# Fitting a minibinder to a class II aldolase/adducin domain

An alanine, with just a methyl group for a side chain, sits on a target helix among much larger arginine, histidine and lysine neighbors. It belongs to a class II aldolase/adducin N-terminal domain-containing protein from leotiomyceta, the target of a 64-residue minibinder.

Target sequence: MATTTTSTRTESFTISTAPKDGEGNGRKNTSLNPSGDPGLAFPDDDQTLPPVFTDKYKERQFLKHRLALAFRIFGKHGFGEGVAGHITLRDPIDPNTFWVNPFGMDFSLITEDDLILVDSNGKVIDGGRNRLLNYAAFAIHSEIHHANPKIMCAAHSHSLWGRAFCATGRELQMLSQDACVFYKDHAVYRNFAGVVLDAEEGRHIAACLGKKKALILANHGLLTAGATIEEVVAWFILFEKVCHNQLIADASSAGSGVPLVEIGPAEAQSTWEALGHSRAGYFMGLPKFQVAEWEEFGERTFLGKGLEPL

Starting binder: VDDDDIFAAVALLDSDLGDDEVLARLREIWEDDDTLEFFLTYWANTKNPKAREAAKRVLRRMGV

Modelled complex:
Amino acid sequence: MATTTTSTRTESFTISTAPKDGEGNGRKNTSLNPSGDPGLAFPDDDQTLPPVFTDKYKERQFLKHRLALAFRIFGKHGFGEGVAGHITLRDPIDPNTFWVNPFGMDFSLITEDDLILVDSNGKVIDGGRNRLLNYAAFAIHSEIHHANPKIMCAAHSHSLWGRAFCATGRELQMLSQDACVFYKDHAVYRNFAGVVLDAEEGRHIAACLGKKKALILANHGLLTAGATIEEVVAWFILFEKVCHNQLIADASSAGSGVPLVEIGPAEAQSTWEALGHSRAGYFMGLPKFQVAEWEEFGERTFLGKGLEPL
Amino acid sequence: VDDDDIFAAVALLDSDLGDDEVLARLREIWEDDDTLEFFLTYWANTKNPKAREAAKRVLRRMGV
Repeated sequence: MATTTTSTRTESFTISTAPKDGEGNGRKNTSLNPSGDPGLAFPDDDQTLPPVFTDKYKERQFLKHRLALAFRIFGKHGFGEGVAGHITLRDPIDPNTFWVNPFGMDFSLITEDDLILVDSNGKVIDGGRNRLLNYAAFAIHSEIHHANPKIMCAAHSHSLWGRAFCATGRELQMLSQDACVFYKDHAVYRNFAGVVLDAEEGRHIAACLGKKKALILANHGLLTAGATIEEVVAWFILFEKVCHNQLIADASSAGSGVPLVEIGPAEAQSTWEALGHSRAGYFMGLPKFQVAEWEEFGERTFLGKGLEPL
Repeated sequence: VDDDDIFAAVALLDSDLGDDEVLARLREIWEDDDTLEFFLTYWANTKNPKAREAAKRVLRRMGV
């Protein structure tokens, strides 16, 4: 049974005399605390990192399995409301093509055999029997993947609390440790163009996301993007919850007249450095995939290194 | 950086301003040159010929 511990190698970062937007500093963090603070330095071994494949067909098989589980997780969280929502995965064999859910299939029904492969022009070129694609939604995902080759996965849903917060056009305040995962690492796109997308709109959205992990699309929904399926799912779930927390905290403050207590910029930055990076997101996501594997197949296995089926 | 900043950045790339002034104004939006370089690299591949060529020129002025 593989372990899920994340590598302890941490990014160097610099501490400044004033808060800095989203950039790390030059100080290495060698502290390890996986239980409540999994972004800290972990041992640099295979069990704490995403598996590395030499056979790209095995990698594709593995990633399609994880993507199908990601849809089951999203379905369990109620993120599949209506038929809105998509998770895209860059294909490891042809990185200009993307696996996605067929339009109209409930997240809770999706298996790896149902996934469709779409080229950069929106043509469905492989996959399951249902070949229907939401072209407007795919165009947004396609531009995000094109803008940043490091983005292997992007997820979008009209989740309930995300939609509610998106209506405010606001950034999240740093009201909790969990919110700091998004400190200077989420953006707000306020221009709602309806369901008919201008050719440039997808590019503006991708540019607004930039190098960040998360996007609030005003009047629309949440989006997360990252290097692994697991981190993208973990961040989406957390993003939804933090949006929910923000709205409830706002209502409590409005009703009581007592101001909210915000985390200061230096503390938010250091919290993001510990918890907000890709390894932390991957680690936080793995237990959710273990649960989905157990529920779907009755197995309590934990894929680490290599292409081992669950 | 939000969508108003992106709209302003694109407008600068479509403007008739000189490349040095465009760069200076873009640095007011992105105080981090690595993030600005990311934006310009992406826009250097846009289908809009004016913005594409402006992005390439500004990248060259940054030493990229």

That alanine is A207, and the binder meets it and the surrounding surface with its first and third helices. Each mutant below is made from the running best, initially the starting binder, and compared with it. All structures and binding effects here are computed predictions, not measurements.

## 1. F38D

As a variant of the running best, F38D is predicted to be a much weaker binder. F38, on the binder's third helix, rests against target residues A147, N148, G210 and K211. With aspartate there, no reliable bound arrangement emerges. A short, charged side chain probably cannot cover the same surface, and it is costly to pull out of water.

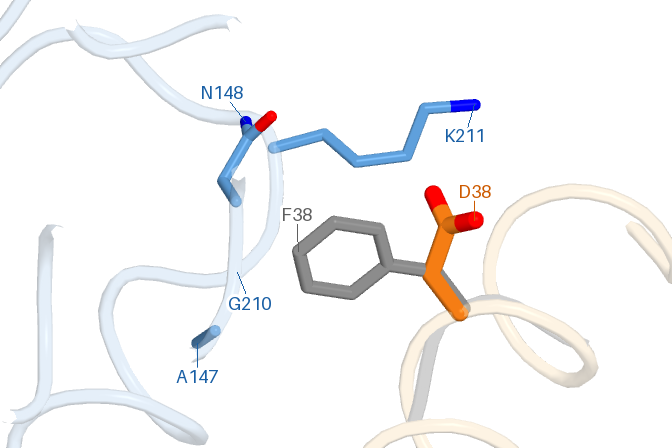
F38D laid onto the earlier design's pose, with the old side chain in gray, the new one in orange and target residues A147, N148, G210 and K211 in blue. The close-ups each come from a single predicted structure, whose polar contacts are dashed; the description keeps to bonds found in a majority of the models.

## 2. D3Q

The D3Q mutant is expected to bind far less tightly than the running best. D3, in the binder's first helix, lies against target Y189, forms a salt bridge with R190 and hydrogen-bonds to the backbone of R190 and N191. The mutant cannot be placed with confidence. Glutamine is neutral and longer, and may fit poorly this close to the target's backbone.

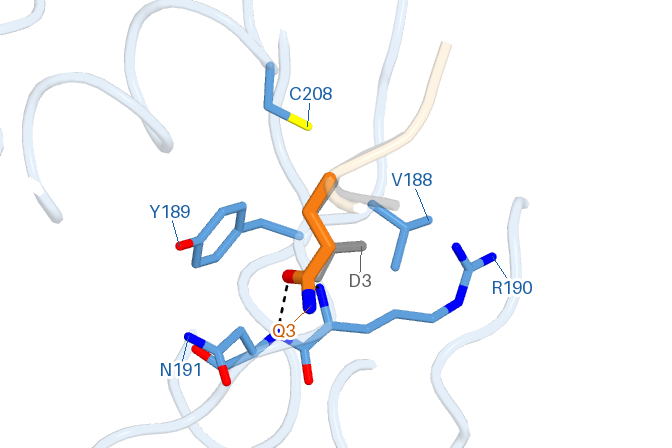
D3Q beside target residues V188, Y189, R190, N191 and C208.

## 3. F7L

Relative to the running best, F7L seems to strongly disfavor the modelled complex. The binder's F7 extends from the first helix to target N191 and H204, and leucine leaves the binding mode uncertain. Both side chains are hydrophobic, so the loss may reflect the reach and flat face of an aromatic ring.

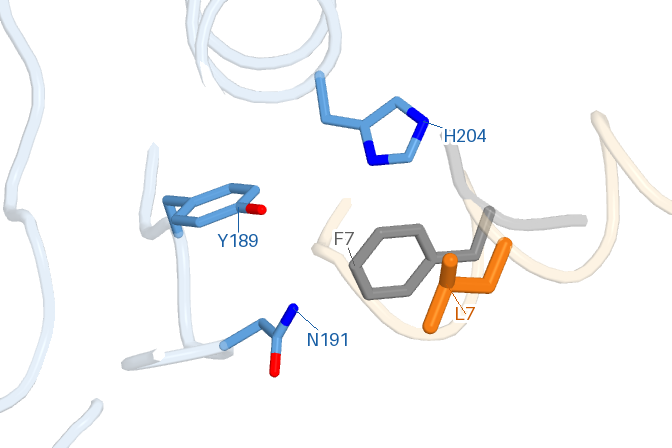
F7L with target residues Y189, N191 and H204.

## 4. Y42Q

Y42Q makes a much weaker predicted binder. On the binder's third helix, Y42 lays its ring against target A147, R203, A206 and A207 and hydrogen-bonds to E143. No convincing complex appears with glutamine, which can form hydrogen bonds but presumably cannot replace the ring over those alanines.

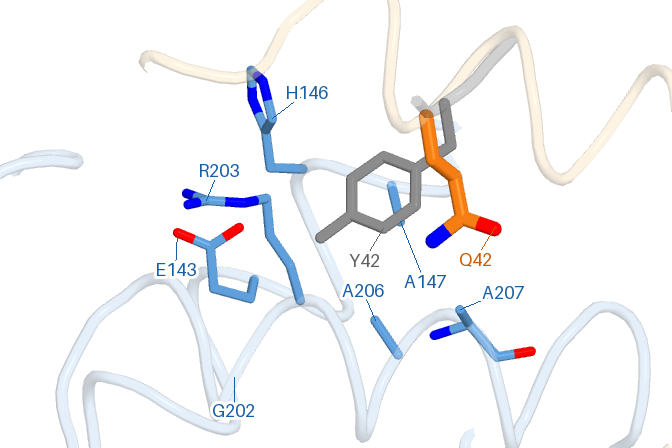
Y42Q among target residues including E143, A147, R203, A206 and A207.

## 5. V10T

The V10T mutant is computed to bind about as tightly as the running best. Valine and threonine both merely graze target H204 from the binder's first helix. Their similar shapes and peripheral position probably explain the tolerance. V10 stays.

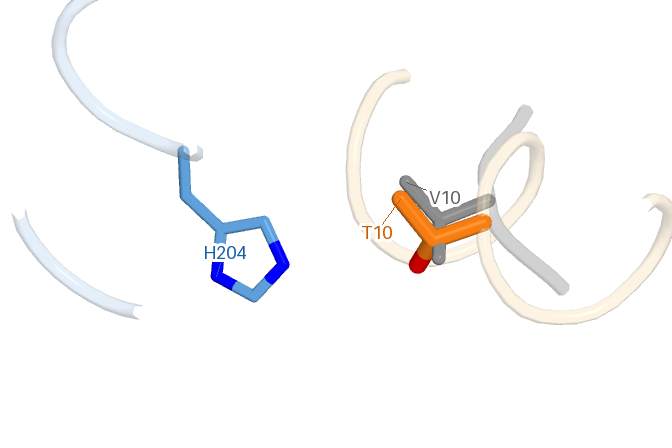
V10T near target residue H204.

## 6. F7Y

Relative to the running best, F7Y seems to leave predicted complex formation about the same. Tyrosine keeps the contact with target H204, loses the one with N191 and adds a hydrogen bond to E201. Alongside the leucine result, this suggests that the ring matters more than the hydroxyl. The running best keeps F7.

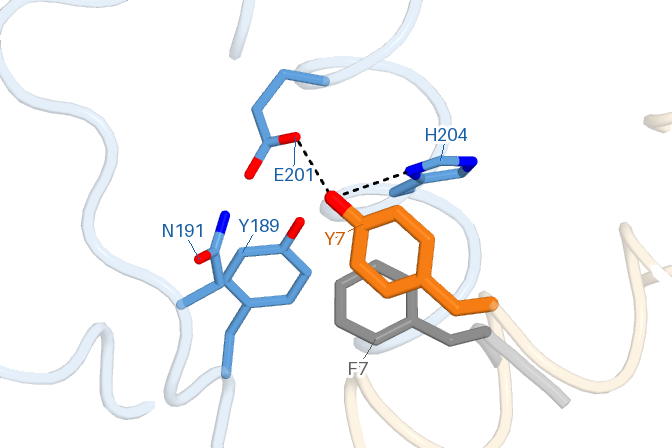
F7Y with target residues Y189, N191, E201 and H204.

## 7. D33E

D33E is modelled as a much weaker binder than the running best. D33, in the binder's third helix, has no lasting contact with the target, yet lengthening it by one methylene leaves no dependable complex. The contacts do not explain this result.

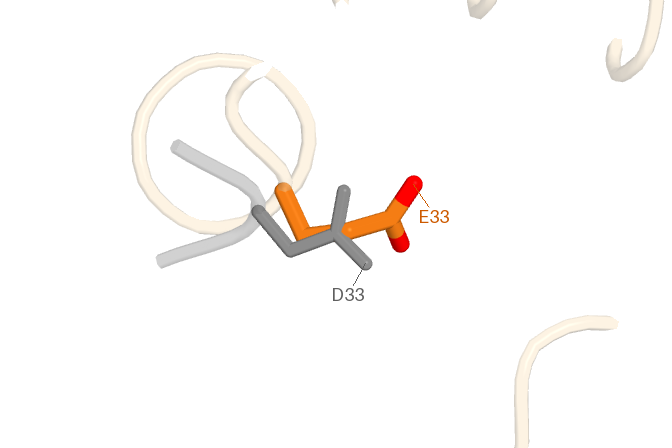
D33E on the binder, with no target residue close enough to be drawn.

## 8. F39Y

The F39Y mutant is predicted to bind far less tightly. F39, on the binder's third helix, presses against target A207, whereas the tyrosine version finds no clear placement. This nonpolar contact may be closely matched to phenylalanine, offering neither room nor a partner for a hydroxyl.

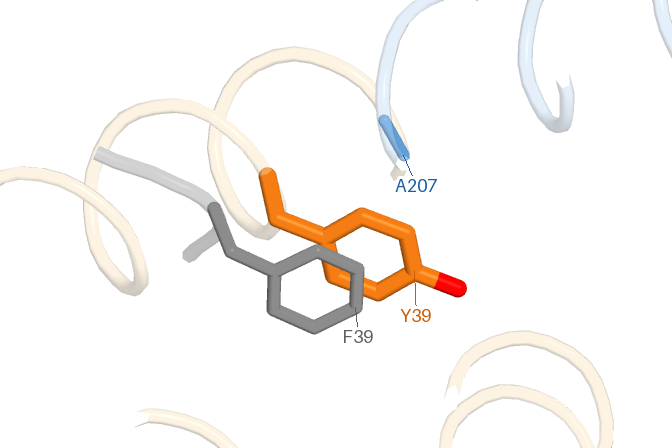
F39Y beside target residue A207.

## 9. T35K

Compared with the running best, T35K seems to strongly disfavor the computed complex. The binder's T35, in the third helix, makes no consistent target contact, but with lysine the whole docking arrangement becomes doubtful. Target K211 is nearby, so repulsion between positive charges is a plausible cause.

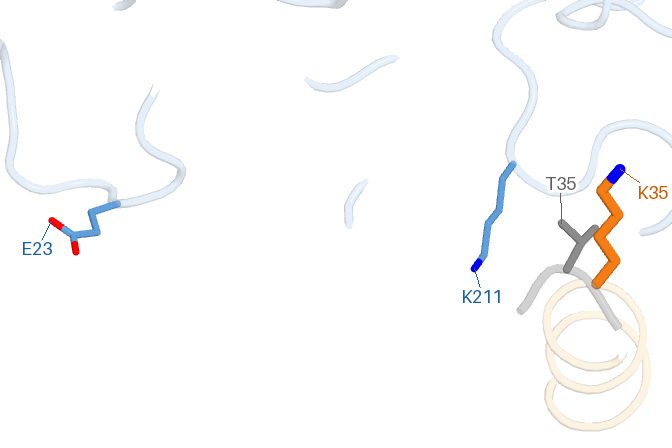
T35K with target residues E23 and K211.

## 10. W43T

W43T is expected to be a much weaker binder. From the binder's third helix, W43 spreads its indole across target R203, H204 and A207. Threonine yields no trustworthy complex, probably because it is far too small to span that stretch of helix.

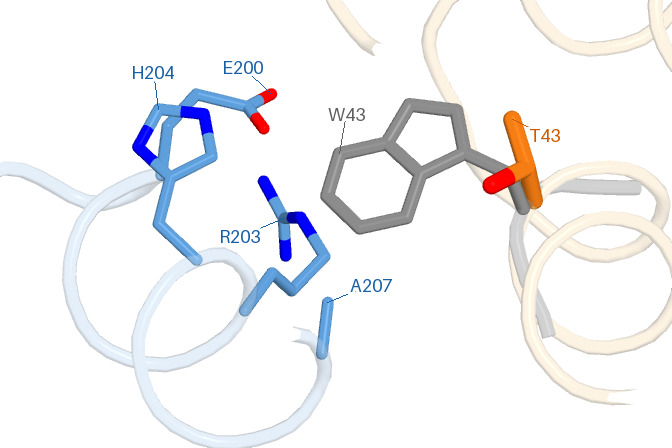
W43T laid onto the earlier design's pose, with target residues E200, R203, H204 and A207.

## 11. D3S

The D3S mutant is predicted to bind more tightly than the running best. Serine gives up the salt bridge to target R190 and the hydrogen bond to N191, but still touches Y189 and bonds to the R190 backbone. Its own backbone now hydrogen-bonds to that of target V188. Elsewhere, binder D2 settles against R190 and binder F7 against Y189.

A smaller side chain may let this end of the helix sit closer to the target's strand, which would also fit the poor showing of glutamine. D3S is carried forward.

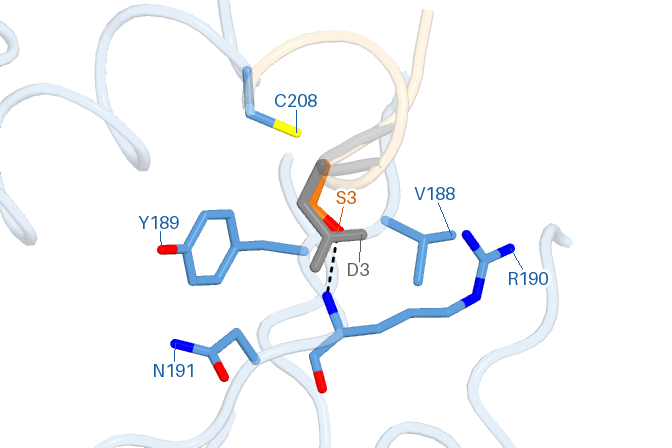
D3S beside target residues V188, Y189, R190, N191 and C208.

## 12. N45T

Relative to the running best, N45T seems to favor the modelled complex. N45, on the binder's third helix, only brushes target H146, while threonine hydrogen-bonds to target R203. Trading a glancing contact for a defined polar one likely accounts for the gain. The running best is now D3S/N45T.

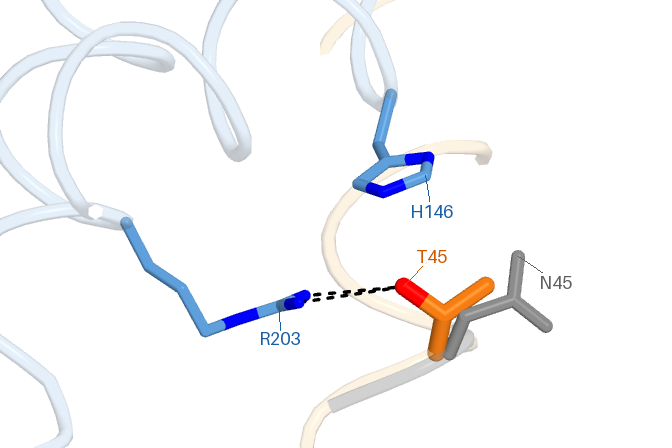
N45T with target residues H146 and R203.

## 13. F39L

F39L gives a much weaker predicted binder than the running best. Leucine still touches target A207, but binder W43, one helical turn away, loses its contacts with target R203 and H204. The F39 ring may therefore also brace the tryptophan. With tyrosine faring badly too, the position appears to need both phenylalanine's shape and its nonpolar tip.

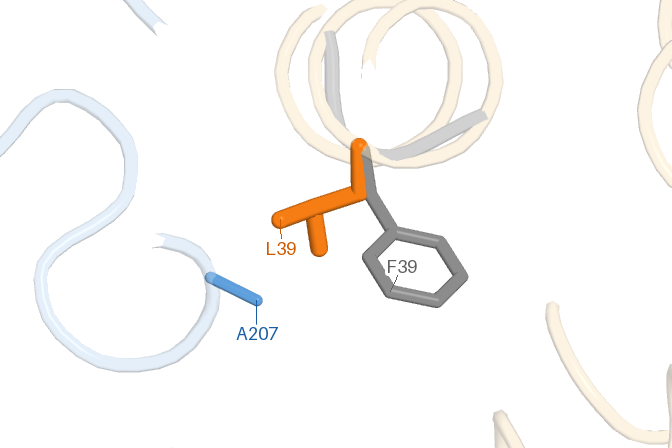
F39L beside target residue A207.

## 14. S3D

The S3D mutant is computed to bind far less tightly than the running best. Aspartate recovers its salt bridge to target R190 and its bond to the N191 backbone, and binder V1 gains a backbone hydrogen bond with target C208. However, the backbone bond to V188 disappears, and binder D2, I6 and F7 lose their packing against target R190, C208 and Y189, respectively. The close fit around serine apparently outweighs the added charge pair, so S3 stays.

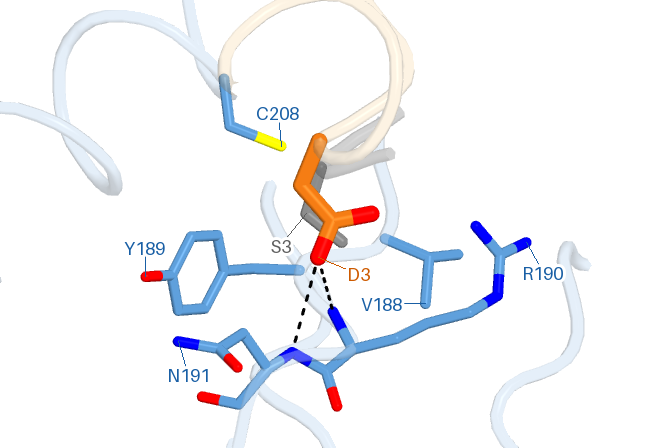
S3D beside target residues V188, Y189, R190, N191 and C208.

## 15. T35D

Relative to the running best, T35D seems to favor predicted complex formation. Threonine only skims target K211 in this background, whereas aspartate forms a salt bridge with it. The opposite effects of lysine and aspartate at this position point to charge complementarity. T35D is kept.

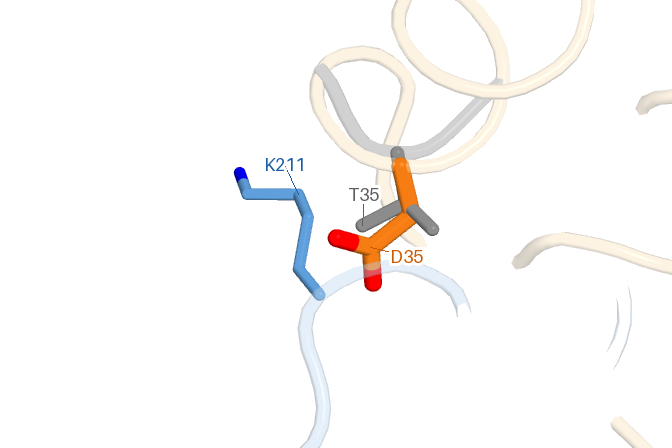
T35D beside target residue K211.

## What this target wants from a binder

The best design overall is D3S/T35D/N45T. It has a confidently modelled interface and is predicted to bind far better than the start.

Final binder: VDSDDIFAAVALLDSDLGDDEVLARLREIWEDDDDLEFFLTYWATTKNPKAREAAKRVLRRMGV

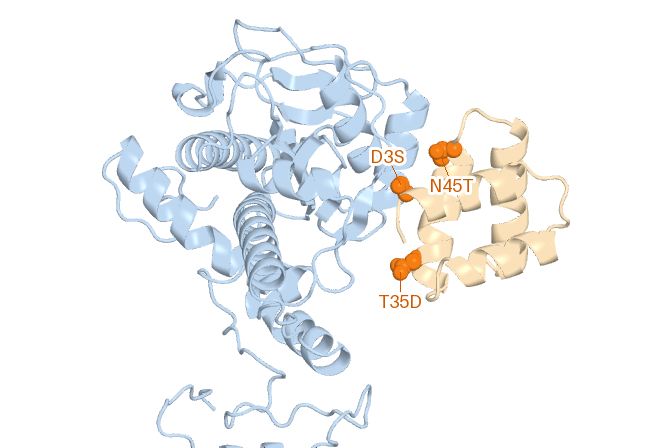
The final complex, with the target in pale blue, the binder in pale orange and the side chains changed by D3S/T35D/N45T as orange spheres.

The predictions favor a hydrophobic, largely aromatic face around target A207. Binder I6, F39, Y42 and W43 surround that alanine, with Y42 also bonding to target E143, while F38 covers the neighboring patch at A147, N148, G210 and K211. Binder position 7 accepts phenylalanine or tyrosine against target H204, but position 39 prefers phenylalanine to both alternatives tried.

Around this core, they favor short polar side chains on the binder: serine at 3 beside the target's V188 and Y189 strand, aspartate at 35 opposite K211, and threonine at 45 bonding to R203. The unedited D2 supplies a salt bridge to target R190.

They disfavor replacing the binder's interface rings with smaller side chains, using aspartate or glutamine in place of S3, and putting lysine near target K211. Binder D33 is also best left unchanged, although its contacts offer no reason why.